# Side-chain changes in a minibinder against a bacterial PAS domain-containing protein

The target was a bacterial PAS domain-containing protein, possibly a single domain of it. Its site combined a largely nonpolar helix, the following loop and the face of a β-sheet.

Target sequence: MAQKDVEVILMRQLASYLAMPIFLVDPAGNLLFYNEPAEALLGRRYDETGEMPIEEWSAIFVPVDESGAPFPPEDLPLAVALQKRRAAHRALWIRGFDGEFRRVNTTAFPLEGQGGRHLGAIALFWEGPET

Starting minibinder, 76 residues: SRREYLRDLQIMLRILQQMKSALEELVAELEEEGKPEHELAIRNHRRGIAEVERHIAVLEEMIAEAEAAVAADESN

Predicted structure:
């Protein structure tokens, strides 16, 4: 049975109580969890997807700019959080599980354990420009 | 155990504090830029900060209670 750091387990519990849409990944970018508010935006329940390798979920959510051009991968908020270990925000268009592109505001930041251990990253995202 | 429970609460608090700090930093950056198109993002981040602050307050109360319980056990 694979073991997770306690901070990852507890972040998942916290995310289940929060109203913000939350997407949690490990240091390699593999999806660990997303909460119920994120399910509404993405179009599929987490209990249907489970954890997903980065190769799988990144092929679904094709991030593009307003013109439909792909962003450089290193400029995406999750990539900045994982690679540069700092918070980042960007408005971009992502494809949901239904195949439809949506404009979202995406904020990501690293999840760090005790002593600055790199445990992955957290992404928040809201569909805009709705209130 | 009571000590393990206290440790878990403290870890959750630290995570929420990291989240709050990240959201505040990004709000400050968006406000410095002053662009009208950022207004929705600022409101969403501020709503998120307020939510995180409410959870921090609850955790701080739970931590104080858990600390008292640990202290009572060790006084025996």
């Amino acid at each position: 049975m694979a073991q997770k750091d306690v901070e990852v387990i507890l972040m998942r519990q916290l995310a289940s109580y929060l109203a913000m849409p939350i997407f949690l990944v490990d240091p390699a970018g593999n999806l660990l969890f997303y909460n119920e508010p994120a399910e509404a935006l993405l179009g599929r329940r987490y209990d249907e997807t489970g954890e997903m390798p980065i190769e799988e979920w990144s092929a679904i959510f094709v991030p593009v700019d307003e013109s439909g051009a792909p962003f450089p991968p290193e400029d995406l908020p999750l990539a900045v959080a994982l690679q540069k270990r700092r918070a980042a925000h960007r408005a971009l268009w992502i494809r949901g599980f239904d195949g439809e592109f949506r404009r979202v505001n995406t904020t990501a930041f690293p999840l760090e354990g005790q002593g600055g251990r790199h445990l992955g990253a957290i992404a928040l995202f809201w569909e805009g420009p709705e209130t | 155990s009571r000590r393990e429970y206290l440790r878990d609460l403290q870890i959750m608090l630290r995570i929420l504090q990291q989240m709050k700090s990240a959201l505040e930093e990004l709000v400050a950056e968006l406000e410095e830029e002053g662009k009208p198109e950022h207004e929705l993002a600022i409101r969403n981040h501020r709503r998120g900060i307020a939510e995180v602050e409410r959870h921090i307050a609850v955790l701080e109360e739970m931590i104080a209670e858990a600390e008292a319980a640990v202290a009572a056990d060790e006084s025996n």

The binder's first helix ran from target Leu10 and Leu14 across to the sheet, while its second lay against target Leu18 and Trp126. Every structure and every effect on affinity described here was computed, not measured.

## Step 1: L23G and E51D

Binder Leu23 rested on target Leu124, while binder Glu51 touched target Leu18 and hydrogen-bonded to the Ala19 backbone. With both shortened, predicted affinity was much lower than for the start. No reliable pose emerged. Glycine probably removed packing and loosened the helix, and aspartate may have fallen short of the loop.

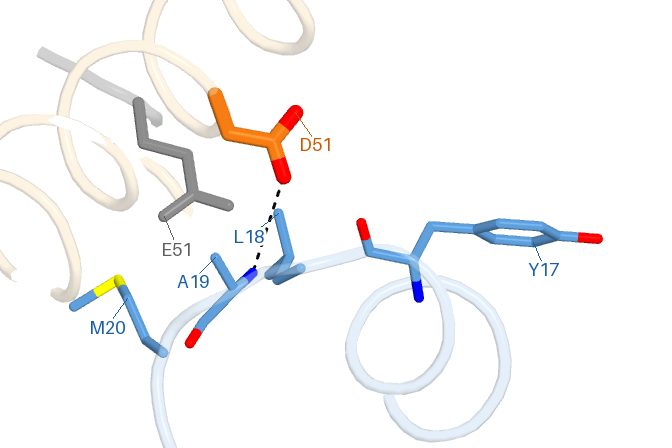
E51D near target Leu18 and Ala19, with the old side chain gray, the new one orange and target residues blue. In every panel, a dashed line is a polar contact in that particular model; some don't hold up in repeat predictions, and the text doesn't count them.

## Step 2: D8P and L23P

In the first helix, Asp8 contacted target Leu10 and Leu23 contacted target Leu124. The pair of changes lowered predicted affinity. Both prolines only grazed the target, although binder Val52 picked up target Met20. Proline lacks the backbone hydrogen a helix needs, so distortion was a likely cause.

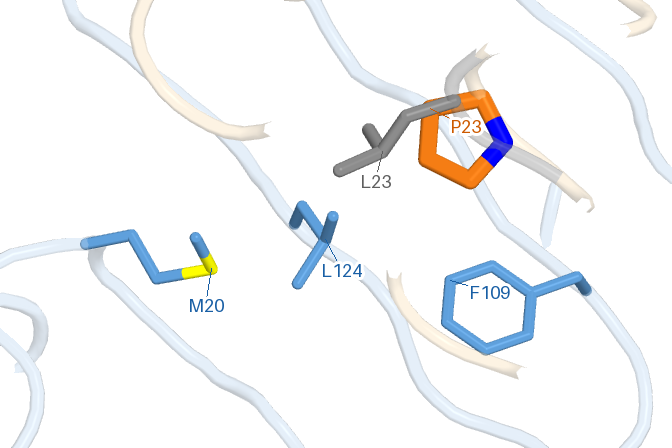
L23P beside target Met20, Phe109 and Leu124.

## Step 3: R14H and L40V

Binder Arg14 brushed target Gln114, and binder Leu40 leaned on target Pro129. Predicted affinity was essentially unchanged, and the start remained the running best. His14 skimmed target Glu112, while Val40 had no lasting partner, suggesting that these peripheral contacts contributed little.

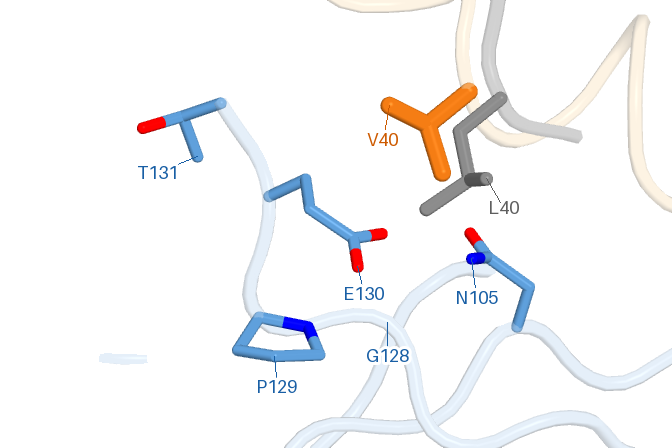
L40V near target Asn105, Gly128 and Pro129.

## Step 4: M19R and E51R

Binder Met19 sat among target Met11, Leu18 and Phe109, and binder Glu51 held the target loop at Ala19. Predicted affinity fell sharply, and the complex could not be modelled with confidence. Arg19 would plausibly have buried a charge, while Arg51 could not have accepted a backbone hydrogen bond as glutamate can.

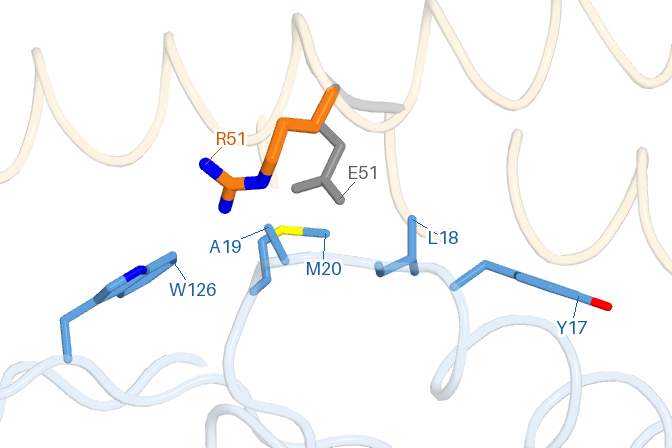
E51R laid onto the earlier design's pose, near target Leu18, Ala19 and Met20.

## Step 5: M19Y and N44F

Aromatic rings replaced binder Met19, in the nonpolar patch around target Phe109, and binder Asn44, against target Trp126. The result was a much lower predicted affinity. There was no dependable pose to inspect, but either rigid ring may have been too bulky.

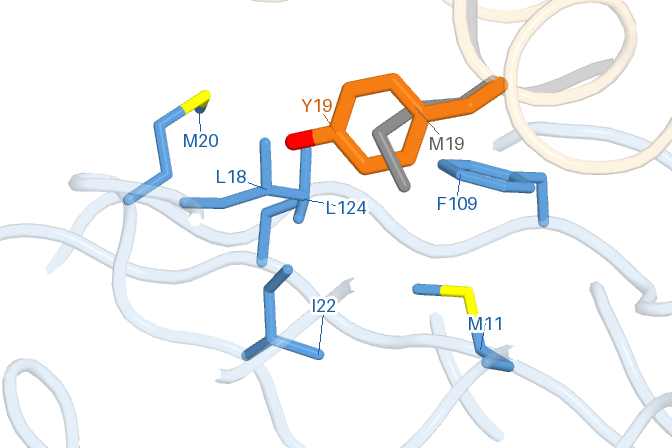
M19Y among target Met11, Leu18, Phe109 and Leu124.

## Step 6: L23V and H55W

Binder Leu23 met target Leu124, and binder His55 met target Leu18. Predicted affinity came out lower. Val23 touched target Trp126 instead, Trp55 added target Tyr17, and binder Ile15 lost target Leu14. Valine's shorter reach or tryptophan's bulk may have shifted how the helices sat.

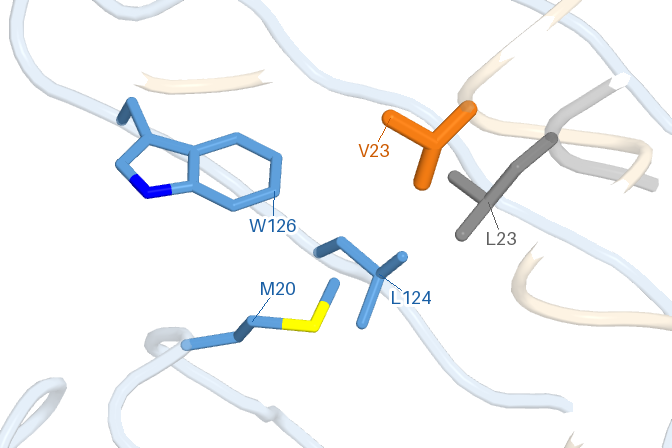
L23V beside target Met20, Leu124 and Trp126.

## Step 7: D8V

Binder Asp8 lay against target Leu10. This single change lowered predicted affinity, leaving the start as the running best. Valine touched the same leucine, so the contacts did not explain the loss; its modest preference for helices may have mattered.

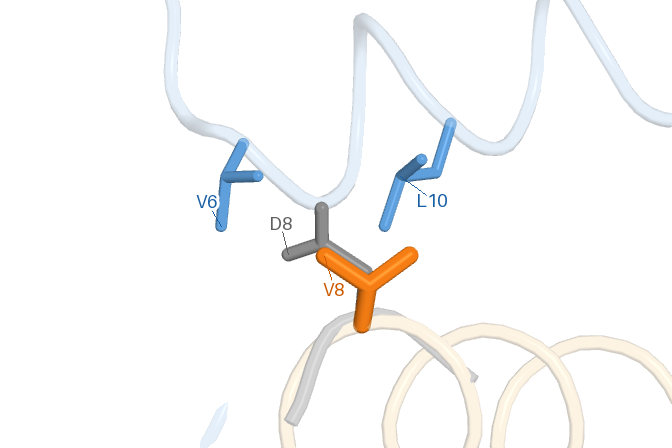
D8V near target Val6 and Leu10.

## Step 8: N44Q

Asn44, in the binder's second helix, rested on target Trp126. With glutamine, predicted affinity was much higher, and this variant became the running best. Gln44 kept that contact and hydrogen-bonded to target Asn105 and the Glu127 backbone. One extra methylene apparently brought the amide within reach of both. Binder Leu30 also gained target His89, and binder Glu51 gained target Met20.

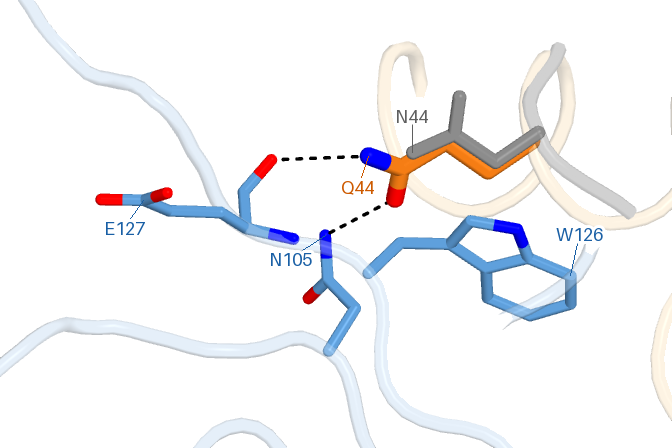
N44Q with target Asn105, Trp126 and Glu127.

## Step 9: I15F and I56M

Binder Ile15 touched target Glu7, Met11, Leu14 and Leu111, whereas binder Ile56 had no regular partner. Predicted affinity rose, and both changes joined N44Q in the running best. Phe15 exchanged target Leu14 for Leu119, binder Gln18 gained target Glu112, and Met56 stayed off the interface. The ring may have better filled the space between the target's helix and sheet, though neither change was tested alone.

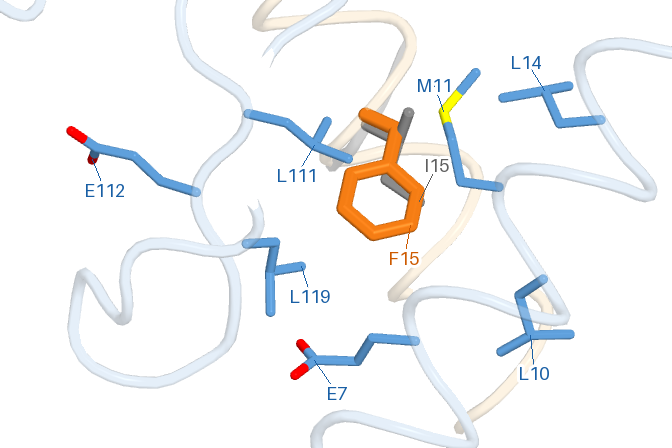
I15F among target Glu7, Met11, Leu111 and Leu119.

## Step 10: M12K

Binder Met12 lay on target Leu10. Lysine left predicted affinity about level and was not kept. It preserved that contact and hydrogen-bonded to target Gln13. Its long carbon chain probably stood in for methionine, while an exposed hydrogen bond offered little advantage over water.

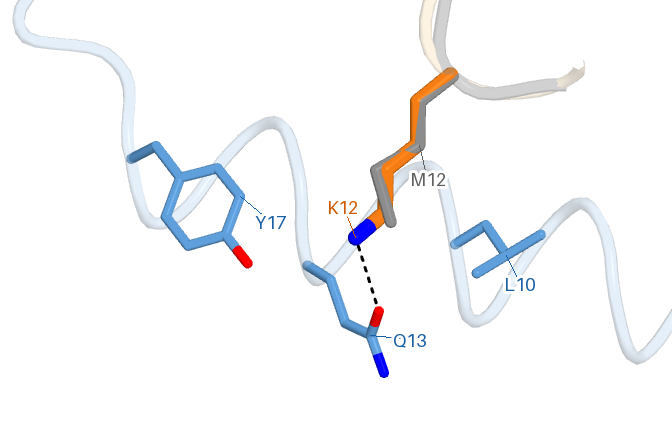
M12K near target Leu10, Gln13 and Tyr17.

## Step 11: M12I and Q44I

Binder Met12 touched target Leu10, and binder Gln44 bridged target Asn105, Trp126 and Glu127. Two isoleucines gave a far lower predicted affinity. Ile12 added target Leu14; Ile44 retained Trp126 but neither hydrogen bond, and binder Leu30, Leu40 and Ala41 also lost contacts. Given step 8, removing the amide was the likelier cause.

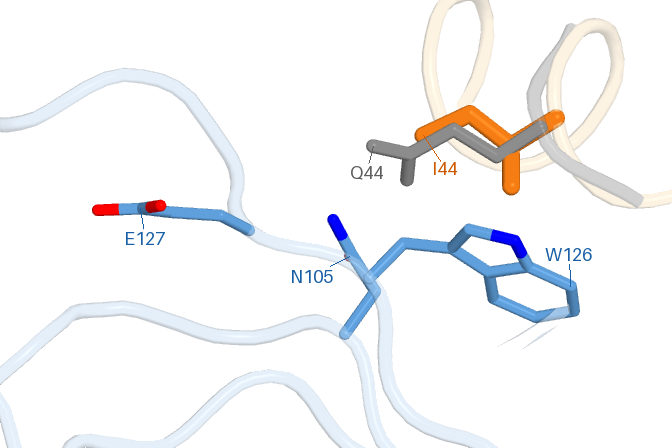
Q44I with target Asn105, Trp126 and Glu127.

## Step 12: F15D and L30N

Binder Phe15 nestled among target Glu7, Met11, Leu111 and Leu119, while binder Leu30 met target His89. Predicted affinity dropped steeply, with no trustworthy pose. Aspartate would have put a negative charge among nonpolar residues and beside Glu7, a plausible penalty to which Asn30 may have added.

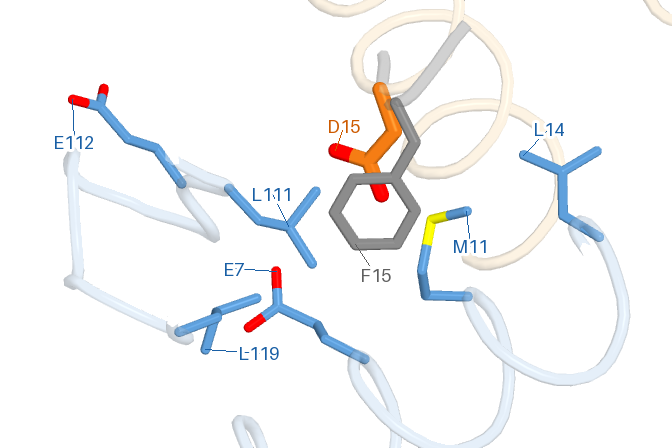
F15D laid onto the earlier design's pose, near target Glu7, Met11 and Leu111.

## Step 13: R2L and L26I

Binder Arg2 made no persistent contact, and binder Leu26 covered target Ala87, Ala88, His89 and Thr107. Predicted affinity was higher, so both changes entered the running best. Leu2 remained unengaged, and Ile26 kept those partners except Thr107. The contacts did not account for the gain or show which change produced it.

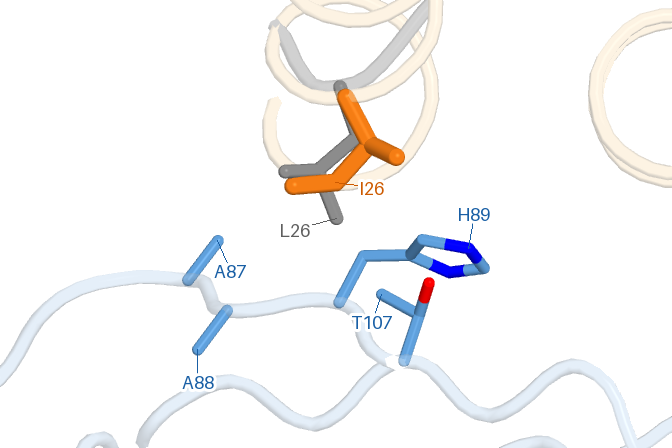
L26I beside target Ala87, Ala88, His89 and Thr107.

## Step 14: A28E

Ala28, in the binder's first helix, had no stable contact with the target. Predicted affinity hardly moved, and alanine was retained. Glutamate found no partner either, presumably because it faced solvent.

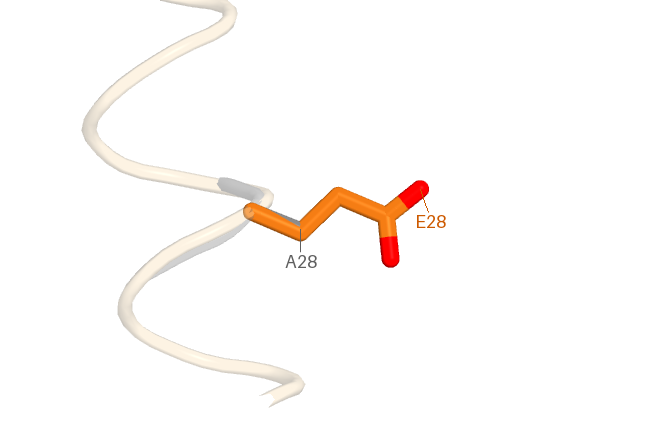
A28E, with no target residue close enough to be drawn.

## Step 15: R14Q and G48S

Binder Arg14 and Gly48 only grazed target Gln114 and Met20, respectively. Predicted affinity stayed about the same, and neither change was carried forward. Gln14 hydrogen-bonded to target Gln114, while Ser48 pressed against target Met20 and bonded to Trp126. Binder Glu51 lost its bond to the Met20 backbone, which may have offset these additions.

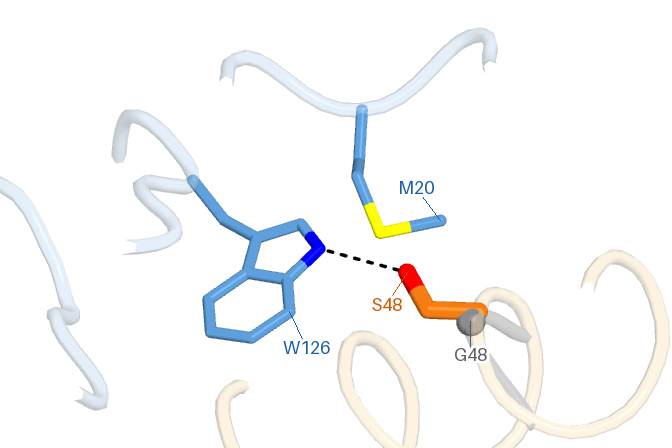
G48S beside target Met20 and Trp126.

## Step 16: M19V and Q44R

Binder Met19 contacted target Leu18 and Phe109, and binder Gln44 engaged target Asn105, Trp126 and Glu127. Predicted affinity was lower than for the running best. Val19 reached only Phe109, Arg44 kept its partners except Asn105, and binder Phe15 lost target Leu111. Valine was perhaps too short, and arginine a poorer match than the amide.

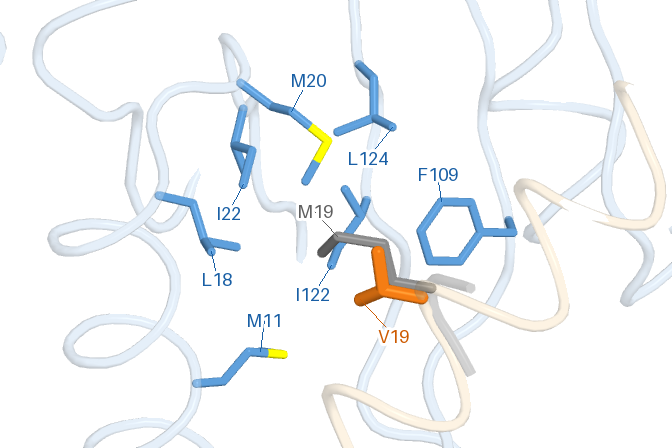
M19V among target Met11, Leu18 and Phe109.

## The final design: R2L, I15F, L26I, N44Q and I56M

The overall best came from step 13, with a much higher predicted affinity than the start and a confidently modelled interface.

Final sequence: SLREYLRDLQIMLRFLQQMKSALEEIVAELEEEGKPEHELAIRQHRRGIAEVERHMAVLEEMIAEAEAAVAADESN

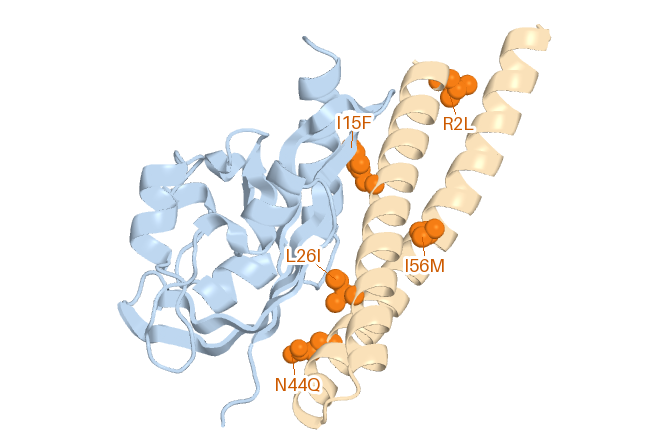
The whole final complex, with the target pale blue, the binder pale orange and side chains that differ from the start as orange spheres.

## What the predictions favored

The clearest preference was for glutamine at binder position 44, lying on target Trp126 while bonding to Asn105 and the Glu127 backbone. Asparagine gave much lower predicted affinity, and variants with phenylalanine, isoleucine or arginine there also lost ground, each alongside another change.

Along the binder's first helix, the predictions favored fitted nonpolar side chains: Phe15 between target Met11 and Leu119, Met19 against target Leu18 and Phe109, Leu23 on target Leu124, and Ile26 by target His89. On the second helix, they favored keeping Glu51 against the target's loop backbone. These preferences all rested on paired changes and were therefore less certain.

The predictions argued against charge at binder positions 15 and 19, smaller residues at 23, prolines within the helix and valine in place of Asp8. Positions 12, 14, 28, 40 and 48 each tolerated a substitution, but new hydrogen bonds from 12, 14 and 48 brought no clear rise in predicted affinity.